The target is an allene oxide cyclase barrel-like domain-containing protein from Streptomyces, possibly a single domain of it. Its site combines strands bearing hydrophobic side chains with loops that offer aspartates and exposed backbone.

Target sequence: MSAATGLAALLVCSHPASASSSTTPVPEPEAVFELVARQTQISSIDVDGSSGPSQGDEIVVSGDLIFGSATVGNFGEVCTMTRTAPLDEFDLQCAGSLTLAQGQITFQGQFTVTGAGPGDINFAITGGTGSYKTARGFIHAANVSDTDTQLTVHLIR

The binder is a nanobody, starting from this sequence: QVQLQESGGGLVQAGGSLRLSCTTSGFDFDLSVFSWFRQAPGEEREFVGRIYPRFGVTRYADSVKGRFTISRDNAKNTFYLQMNSLKTEDTAVYYCAARGLLRTPLYWGQGTQVTVSS

Predicted starting complex, target first:
């Protein structure tokens, strides 16, 4: 009735054992950081040459990613027009990538453009490469000028 | 640097016509949206119409439909407001405005006075 009993009691006395056996996963930390996406190229592609916006028309954008005053990467984005409306309103489904030194973050989402321009823009983070290979979260995008968009990246790895 | 400048305002009799011009610089016409607004004394600025040059689409406020037409001349970086069948209620300062196709901030011109006399 020996050392084995003492060892088992130690394991039971570290009883946070029921706590350790029921320990919930540690919440994934969210990292929040800001970038400026500075547009340097943009094109609009008319699918069928017809007048007016058409389902399937594309807008293609690329540019630089800026942190503080430094260029830290680049981005590319393709938006496809999925809905048009008689009151000069249309929906864009967009997908793209942020390319940074540590890897890529991929994103997608839909937003509506009205006569006043786009409304609130949020993109889901769909994954990544390198250090971002398990990335989740979302990106909030706010237009701040003709070329610059403030990105707030809510990253979960 | 972006700029917009209206011209062509003036005095016209009711039932007459007038054409306003908005000369622009620093905009890519096919990737921009151009608008006309107006403001009568003591009133808020009112939407008149908009053109999407890439799509060839125009939109108008109900109060001006059928009387006003927006057009463009890409070679001159200019868009126009043709105003026909003018009414005294059309008396206002007319402003042109622009934004990028996927952008929110509007850039404004200085305005041009249109006065419609009875």
């Amino acid at each position: 009735m020996s050392a084995a009993t003492g060892l088992a009691a130690l394991l039971v006395c570290s009883h946070p054992a029921s706590a350790s056996s029921s320990t919930t996963p540690v919440p994934e930390p969210e990292a929040v950081f800001e970038l400026v996406a500075r547009q340097t190229q943009i094109s609009s592609i008319d699918v069928d040459g017809s007048s007016g916006p058409s389902q399937g028309d594309e807008i293609v954008v690329s540019g630089d990613l800026i942190f503080g005053s430094a260029t830290v990467g680049n981005f590319g984005e393709v938006c496809t027009m999925t809905r048009t409306a008689p009151l000069d309103e249309f929906d864009l489904q967009c997908a793209g990538s942020l390319t940074l030194a540590q890897g890529q973050i991929t994103f997608q989402g839909q937003f509506t453009v009205t006569g006043a321009g786009p409304g609130d823009i949020n993109f889901a983070i769909t994954g990544g490469t390198g250090s971002y290979k398990t990335a989740r979260g979302f990106i909030h995008a706010a237009n701040v000028s003709d070329t610059d968009t403030q990105l707030t990246v809510h990253l979960i790895r | 640097q972006v700029q917009l400048q209206e011209s062509g305002g003036g005095l016209v009799q009711a039932g007459g016509s007038l054409r306003l011009s908005c000369t622009t610089s620093g905009f890519d016409f096919d990737l921009s949206v151009f608008s006309w607004f107006r403001q009568a004394p003591g009133e808020e600025r009112e939407f008149v119409g908009r053109i999407y040059p890439r799509f060839g689409v125009t939109r108008y406020a109900d109060s001006v439909k059928g009387r006003f037409t927006i057009s463009r001349d890409n070679a001159k970086n200019t868009f126009y407001l043709q105003m026909n069948s003018l009414k005294t209620e059309d008396t206002a300062v007319y402003y042109c405005a622009a934004r990028g196709l996927l952008r929110t901030p509007l850039y404004w011109g200085q305005g041009t006075q249109v006065t419609v006399s009875s």

All structures and binding effects here are computed, not measured. Numbering runs sequentially along each chain rather than by an antibody scheme. Every change is in the binder, and each round is built on and compared with the best design so far.

Round 1. What would you expect if T104N + Y107N were applied to the binder's CDR3?

Result: Expect stronger binding, probably. Thr104 hydrogen-bonds to the backbone of target Pro118, whereas Asn104 bonds to that of Gly119 and rests against Pro118, Gly119 and Asn143. Asn107 replaces tyrosine's packing on target Asp146 with a hydrogen bond, and binder Leu102 gains a backbone hydrogen bond to target Asn143. Small amides seem to suit these polar loops, though neither change can be credited alone. Both carry forward.

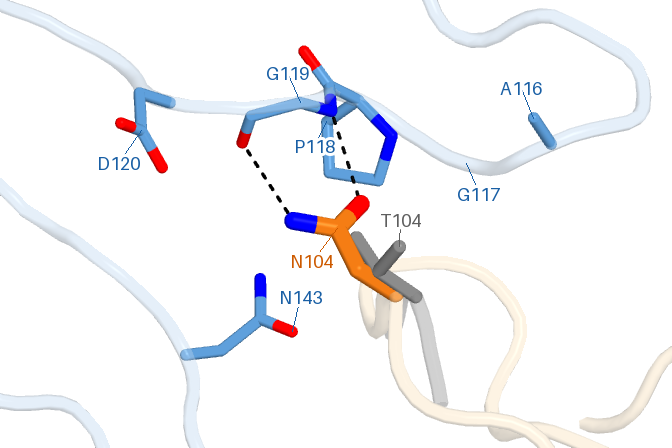
T104N is shown with the old side chain gray, the new one orange, and target residues including Pro118, Gly119 and Asn143 blue. Dashes in these pictures mark polar contacts in a single prediction; the text goes by what most predictions agree on, which may be fewer bonds.

Round 2. Does Y52F + R103G make this binder stickier to the target?

Result: No, it is predicted to be far less sticky. In CDR2, Phe52 still lies against target Asp88 but lacks the hydroxyl that bonds to it. In CDR3, Arg103 packs against target Asn143 and Asp146 and hydrogen-bonds to Thr149 and the backbone of Ser145 and Asp148; glycine only grazes the surface. Binder Leu102 also loses contact with target Leu92.

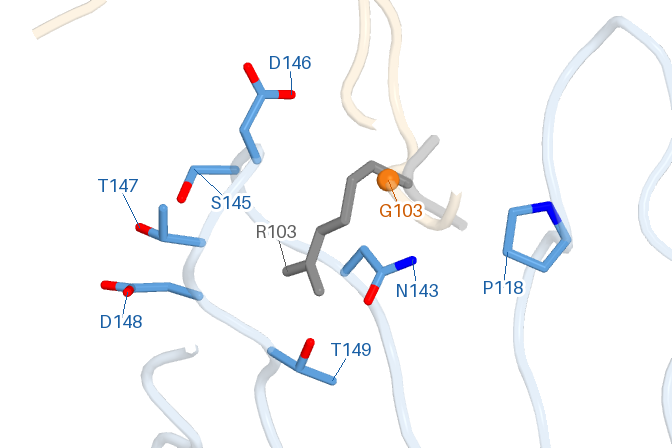
R103G is shown beside target Asn143, Ser145, Asp146, Asp148 and Thr149.

Round 3. How does R50Q + R103T look for binding?

Result: Poor; predicted binding deteriorates sharply. The changes remove both Arg103 and CDR2's Arg50, which forms a salt bridge with target Asp88 and touches Gly115. No reliable bound arrangement emerges, so the new contacts are unknown. Losing positive charge beside acidic loops is a plausible cause.

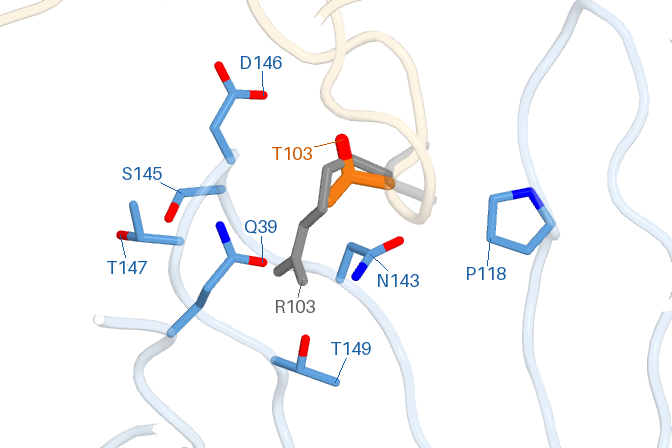
R103T is shown near target Gln39, Asn143, Asp146 and Thr149.

Round 4. Does R54N improve binding to the target?

Result: No, it makes predicted binding much worse. Arg54 in CDR2 lies against target Ser44 and hydrogen-bonds to it. Asparagine can also form hydrogen bonds, but may lack the reach or charge needed here. The variant cannot be placed with confidence, so that explanation is tentative.

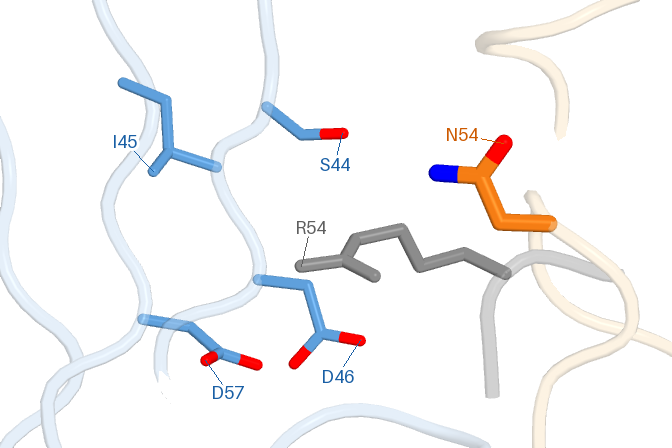
R54N is shown with target Ser44, Ile45, Asp46 and Asp57.

Round 5. What would you expect from applying R50Q + R103N?

Result: Expect much weaker binding, likely. The binder again gives up the arginine that pairs with target Asp88 and the one that reaches from target Asn143 to Thr149. Shorter, neutral amides appear unable to replace the pair, although the model is too uncertain to show where they sit.

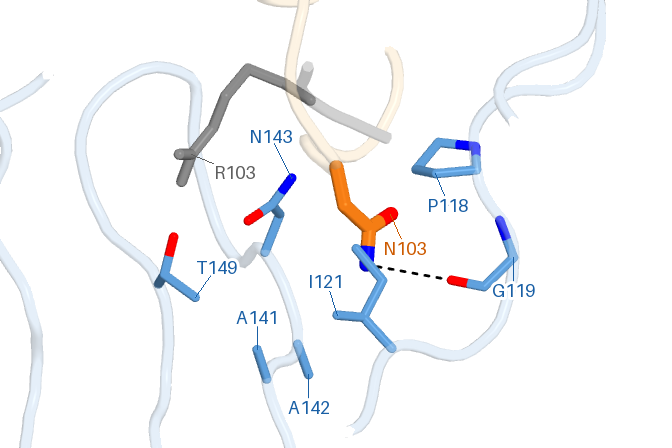
R103N is shown near target Pro118, Gly119, Asn143 and Thr149.

Round 6. Does R103G + N107Y make the binder stickier?

Result: No, it is far less sticky in the prediction. Gly103 loses arginine's hydrogen bonds and merely brushes target Ala116 to Pro118 and Asn143. The restored Tyr107 bonds to the backbone of target Asp146, where Asn107 engages the side chain. Binder Arg99 gains contact with target Gly117, evidently without making up the loss.

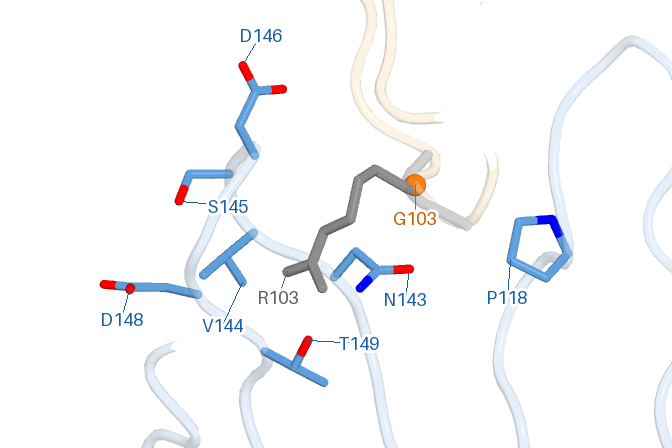
R103G is shown with target Pro118, Asn143, Val144 and Asp146.

Round 7. How does R103G look on its own?

Result: Poor; computed binding deteriorates. Arginine's network disappears, and the effects spread: binder Arg50 loses its salt bridge to target Asp88, Leu102 its backbone bond to target Asn143, and Asn104 its packing against target Pro118. New contacts from binder Arg99 to target Gly117 and binder Leu101 to target Ile59 do not compensate. Arg103 thus seems to steady the wider interface. The steeper falls in rounds 2 and 6 suggest that the binder's Tyr52 hydroxyl and Asn107 also help, at least when Arg103 is absent.

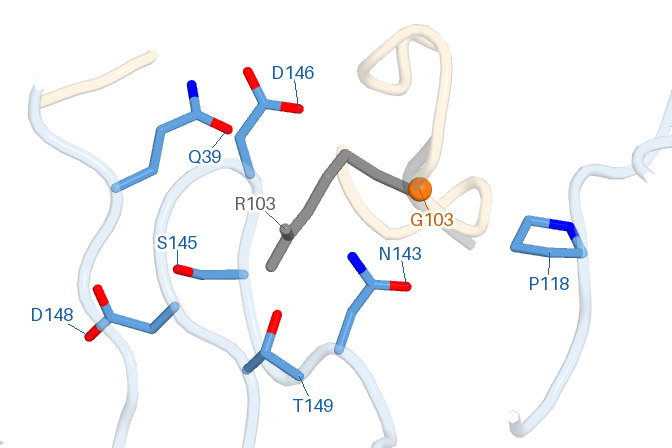
R103G is shown beside target Gln39, Asn143, Ser145 and Thr149.

Round 8. Does F55I improve binding?

Result: No, it makes modelled binding worse. Phe55 in CDR2 nestles against target Gly52, Pro53 and Met81. Isoleucine keeps Gly52 and Pro53 and makes a backbone-to-backbone bond with Gly52, but loses Met81, probably because it is shorter than the ring. Binder Arg54 also stops packing against target Ser44.

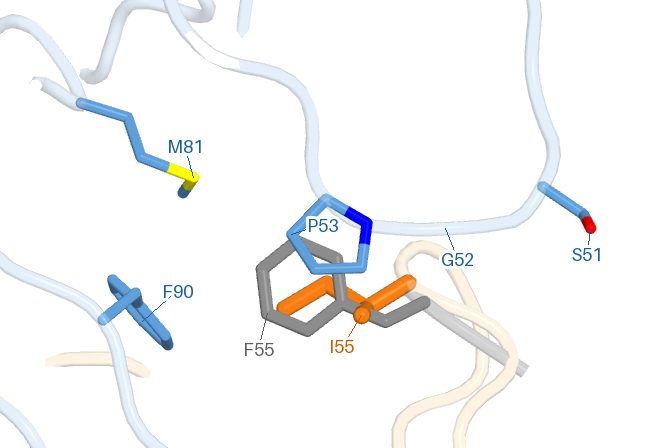
F55I is shown with target Gly52, Pro53, Met81 and Phe90.

Round 9. What would you expect if the binder carried R59Y + L101F?

Result: Expect tighter binding, probably. In CDR3, Leu101 only skims target Ile59, Phe90 and Val113, while Phe101 packs against these and Met81, apparently filling the hydrophobic patch better. In CDR2, Tyr59 keeps arginine's contact with target Leu87, leans on Asp88 and bonds to its backbone.

Elsewhere, binder Tyr52 gains target Phe90, binder Arg99 gains target Gly117, and binder Leu102 trades target Leu92 for Phe111. The effects of the two changes cannot be separated, and both carry forward.

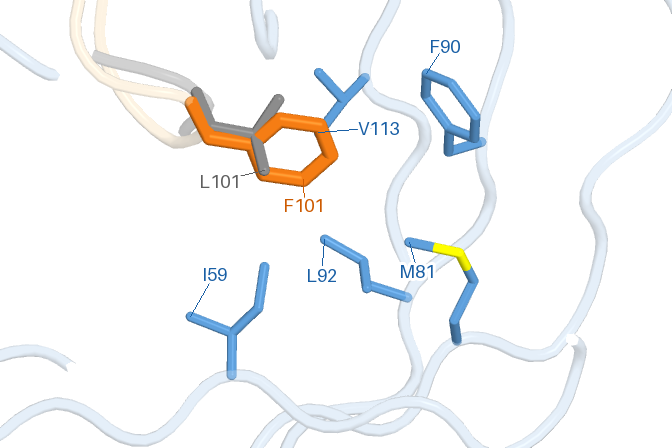
L101F is shown among target Ile59, Met81, Phe90, Leu92 and Val113.

Round 10. Does L31H make this binder stickier?

Result: No, it is expected to be much less sticky. Leu31 in CDR1 lies along target Ile42, Ser43 and Ser44. A rigid, more polar histidine may fit this strand poorly, but there is no dependable pose to confirm it.

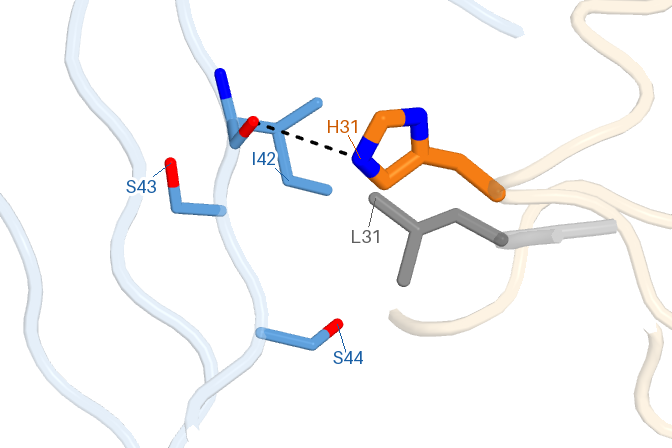
L31H is shown beside target Ile42, Ser43 and Ser44.

Round 11. How does R99S + R103I look for binding?

Result: Poor; predicted binding falls steeply. Arg99 in CDR3 bonds to the backbone of target Thr114 and Gly115 and covers Ala116 and Gly117. Arg103 bonds to target Asn143, Thr149 and the loop backbone between them. Serine probably lacks the reach, and isoleucine's side chain cannot donate hydrogen bonds, though their placement remains unresolved.

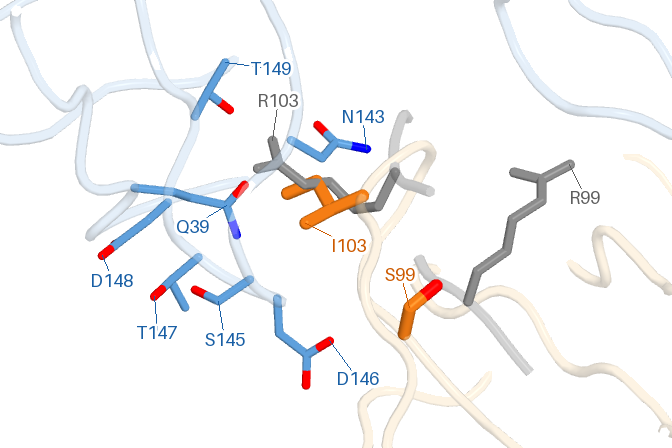
R99S + R103I is shown with target Gln39, Asn143, Asp146 and Thr149.

Round 12. Does L31Q + F101W improve binding?

Result: No, computed binding is far worse, with no trustworthy pose. Glutamine puts a polar group where Leu31 meets target Ile42 to Ser44. Tryptophan may be too bulky for Phe101's place among target Ile59, Met81, Phe90 and Val113. Either change, or both, could be responsible.

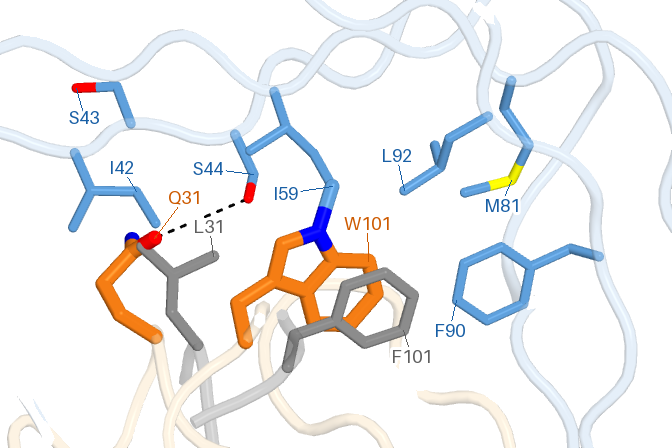
L31Q + F101W is shown with target Ile42, Ser44, Ile59, Met81 and Phe90.

Round 13. What would you expect from R50Q + R103S?

Result: Expect weaker binding, likely. Gln50 hydrogen-bonds to target Asp88 but loses the salt bridge and the hold on Gly115. Ser103 touches and bonds to target Asp146 alone. Binder Gly100 and Asn104 gain hydrogen bonds to target Asp146 and Asn143 respectively, while binder Arg99 slips off target Ala116 and Gly117. These neutral contacts seem only a partial substitute for the arginines.

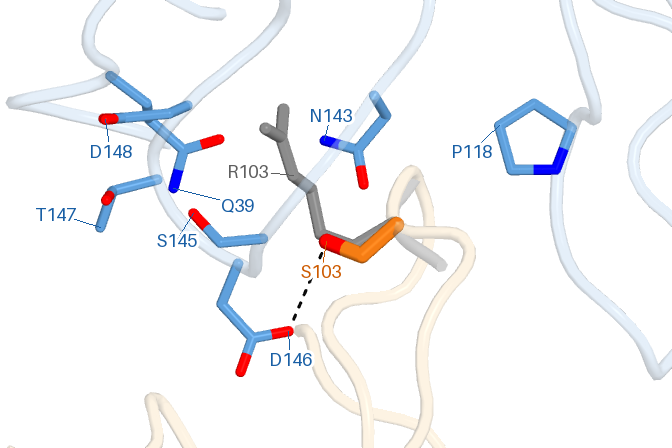
R103S is shown near target Asn143, Ser145, Asp146 and Asp148.

Round 14. Does P105R make the binder stickier?

Result: Yes, it is predicted to be stickier. Pro105 in CDR3 has no consistent contact, and Arg105 only brushes target Val144, Ser145 and Asp146. Farther away, binder Phe55 regains its starting contact with target Phe90. The direct contacts hardly explain the gain; positive charge near Asp146 or a freer backbone might contribute. The change carries forward.

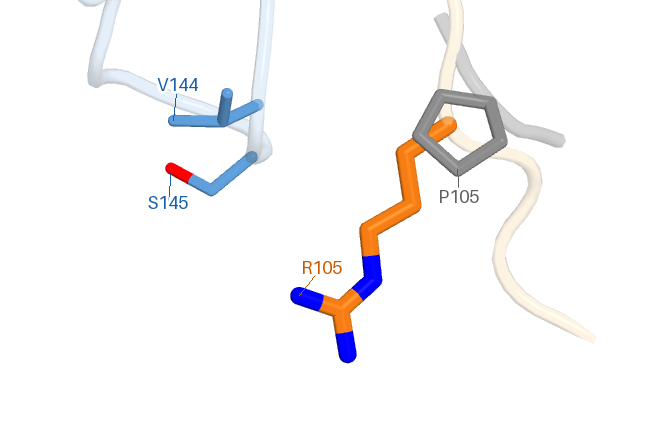
P105R is shown beside target Val144 and Ser145.

Round 15. How does T58Y + N107D look for binding?

Result: Poor; modelled binding weakens. Asn107's hydrogen bond to target Asp146 gives way to neighbouring negative charges. In CDR2, Thr58 scarcely reaches target Leu87, and Tyr58 finds no lasting contact. Repulsion is the likelier cause, although neither change is tested alone.

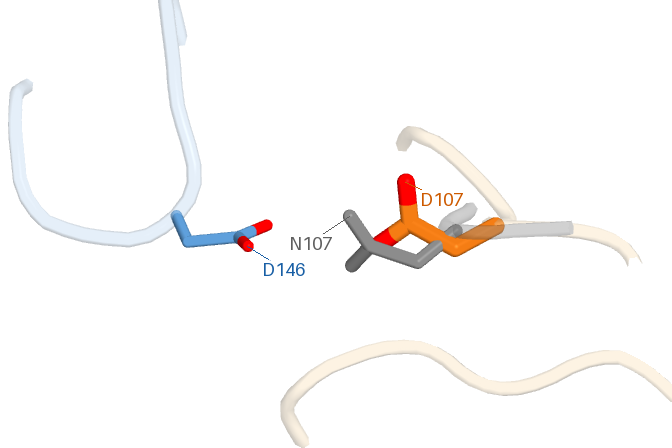
N107D is shown next to target Asp146.

Round 16. Does F55W improve binding to the target?

Result: No, it is predicted to be roughly neutral. Trp55 retains packing against target Gly52, Pro53 and Met81, but loses Phe90 and the backbone bond to Gly52. Together with round 8, this suggests that an aromatic ring reaching Met81 matters more than that bond. Phe55 stays.

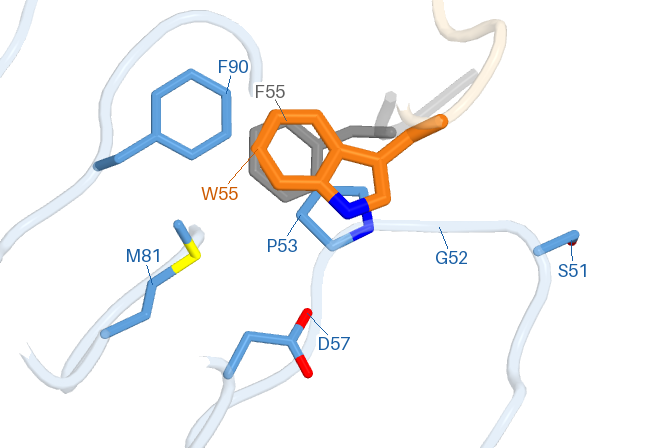
F55W is shown with target Gly52, Pro53, Met81 and Phe90.

The best design overall comes from round 14 and carries R59Y + L101F + T104N + P105R + Y107N. It is predicted to bind far better than the start, with a confidently modelled interface.

Final sequence: QVQLQESGGGLVQAGGSLRLSCTTSGFDFDLSVFSWFRQAPGEEREFVGRIYPRFGVTYYADSVKGRFTISRDNAKNTFYLQMNSLKTEDTAVYYCAARGFLRNRLNWGQGTQVTVSS

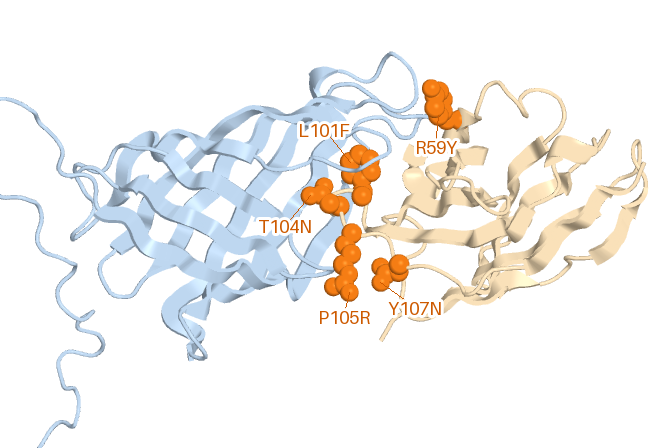
The whole final complex is shown with the target pale blue, the binder pale orange, and side chains that differ from the start as orange spheres.

For this target, the predictions favor hydrophobic packing surrounded by hydrogen-bond donors. Binder Phe101 and Leu102 cover the patch around target Ile59, an aromatic ring at binder position 55 reaches target Pro53 and Met81, and binder Leu31 lies along the strand at target Ile42.

Around these, they favor long, positive side chains on the binder: Arg103 for the stretch from target Asn143 to Thr149, and Arg54 for target Ser44. Arg50 at target Asp88 and Arg99 at the backbone of target Thr114 and Gly115 fit the same pattern, though they are changed only alongside Arg103. Arg105 helps for less clear reasons. The favored design also sets Tyr52 and Tyr59 against target Asp88, and the small amides Asn104 and Asn107 against target Gly119 and Asp146.

The predictions argue against shortening the interface arginines, putting polar residues at binder position 31 or replacing the ring at 55 with a smaller branched side chain. On the weaker evidence of paired changes, they also discourage tryptophan at binder position 101 and a negative charge beside target Asp146.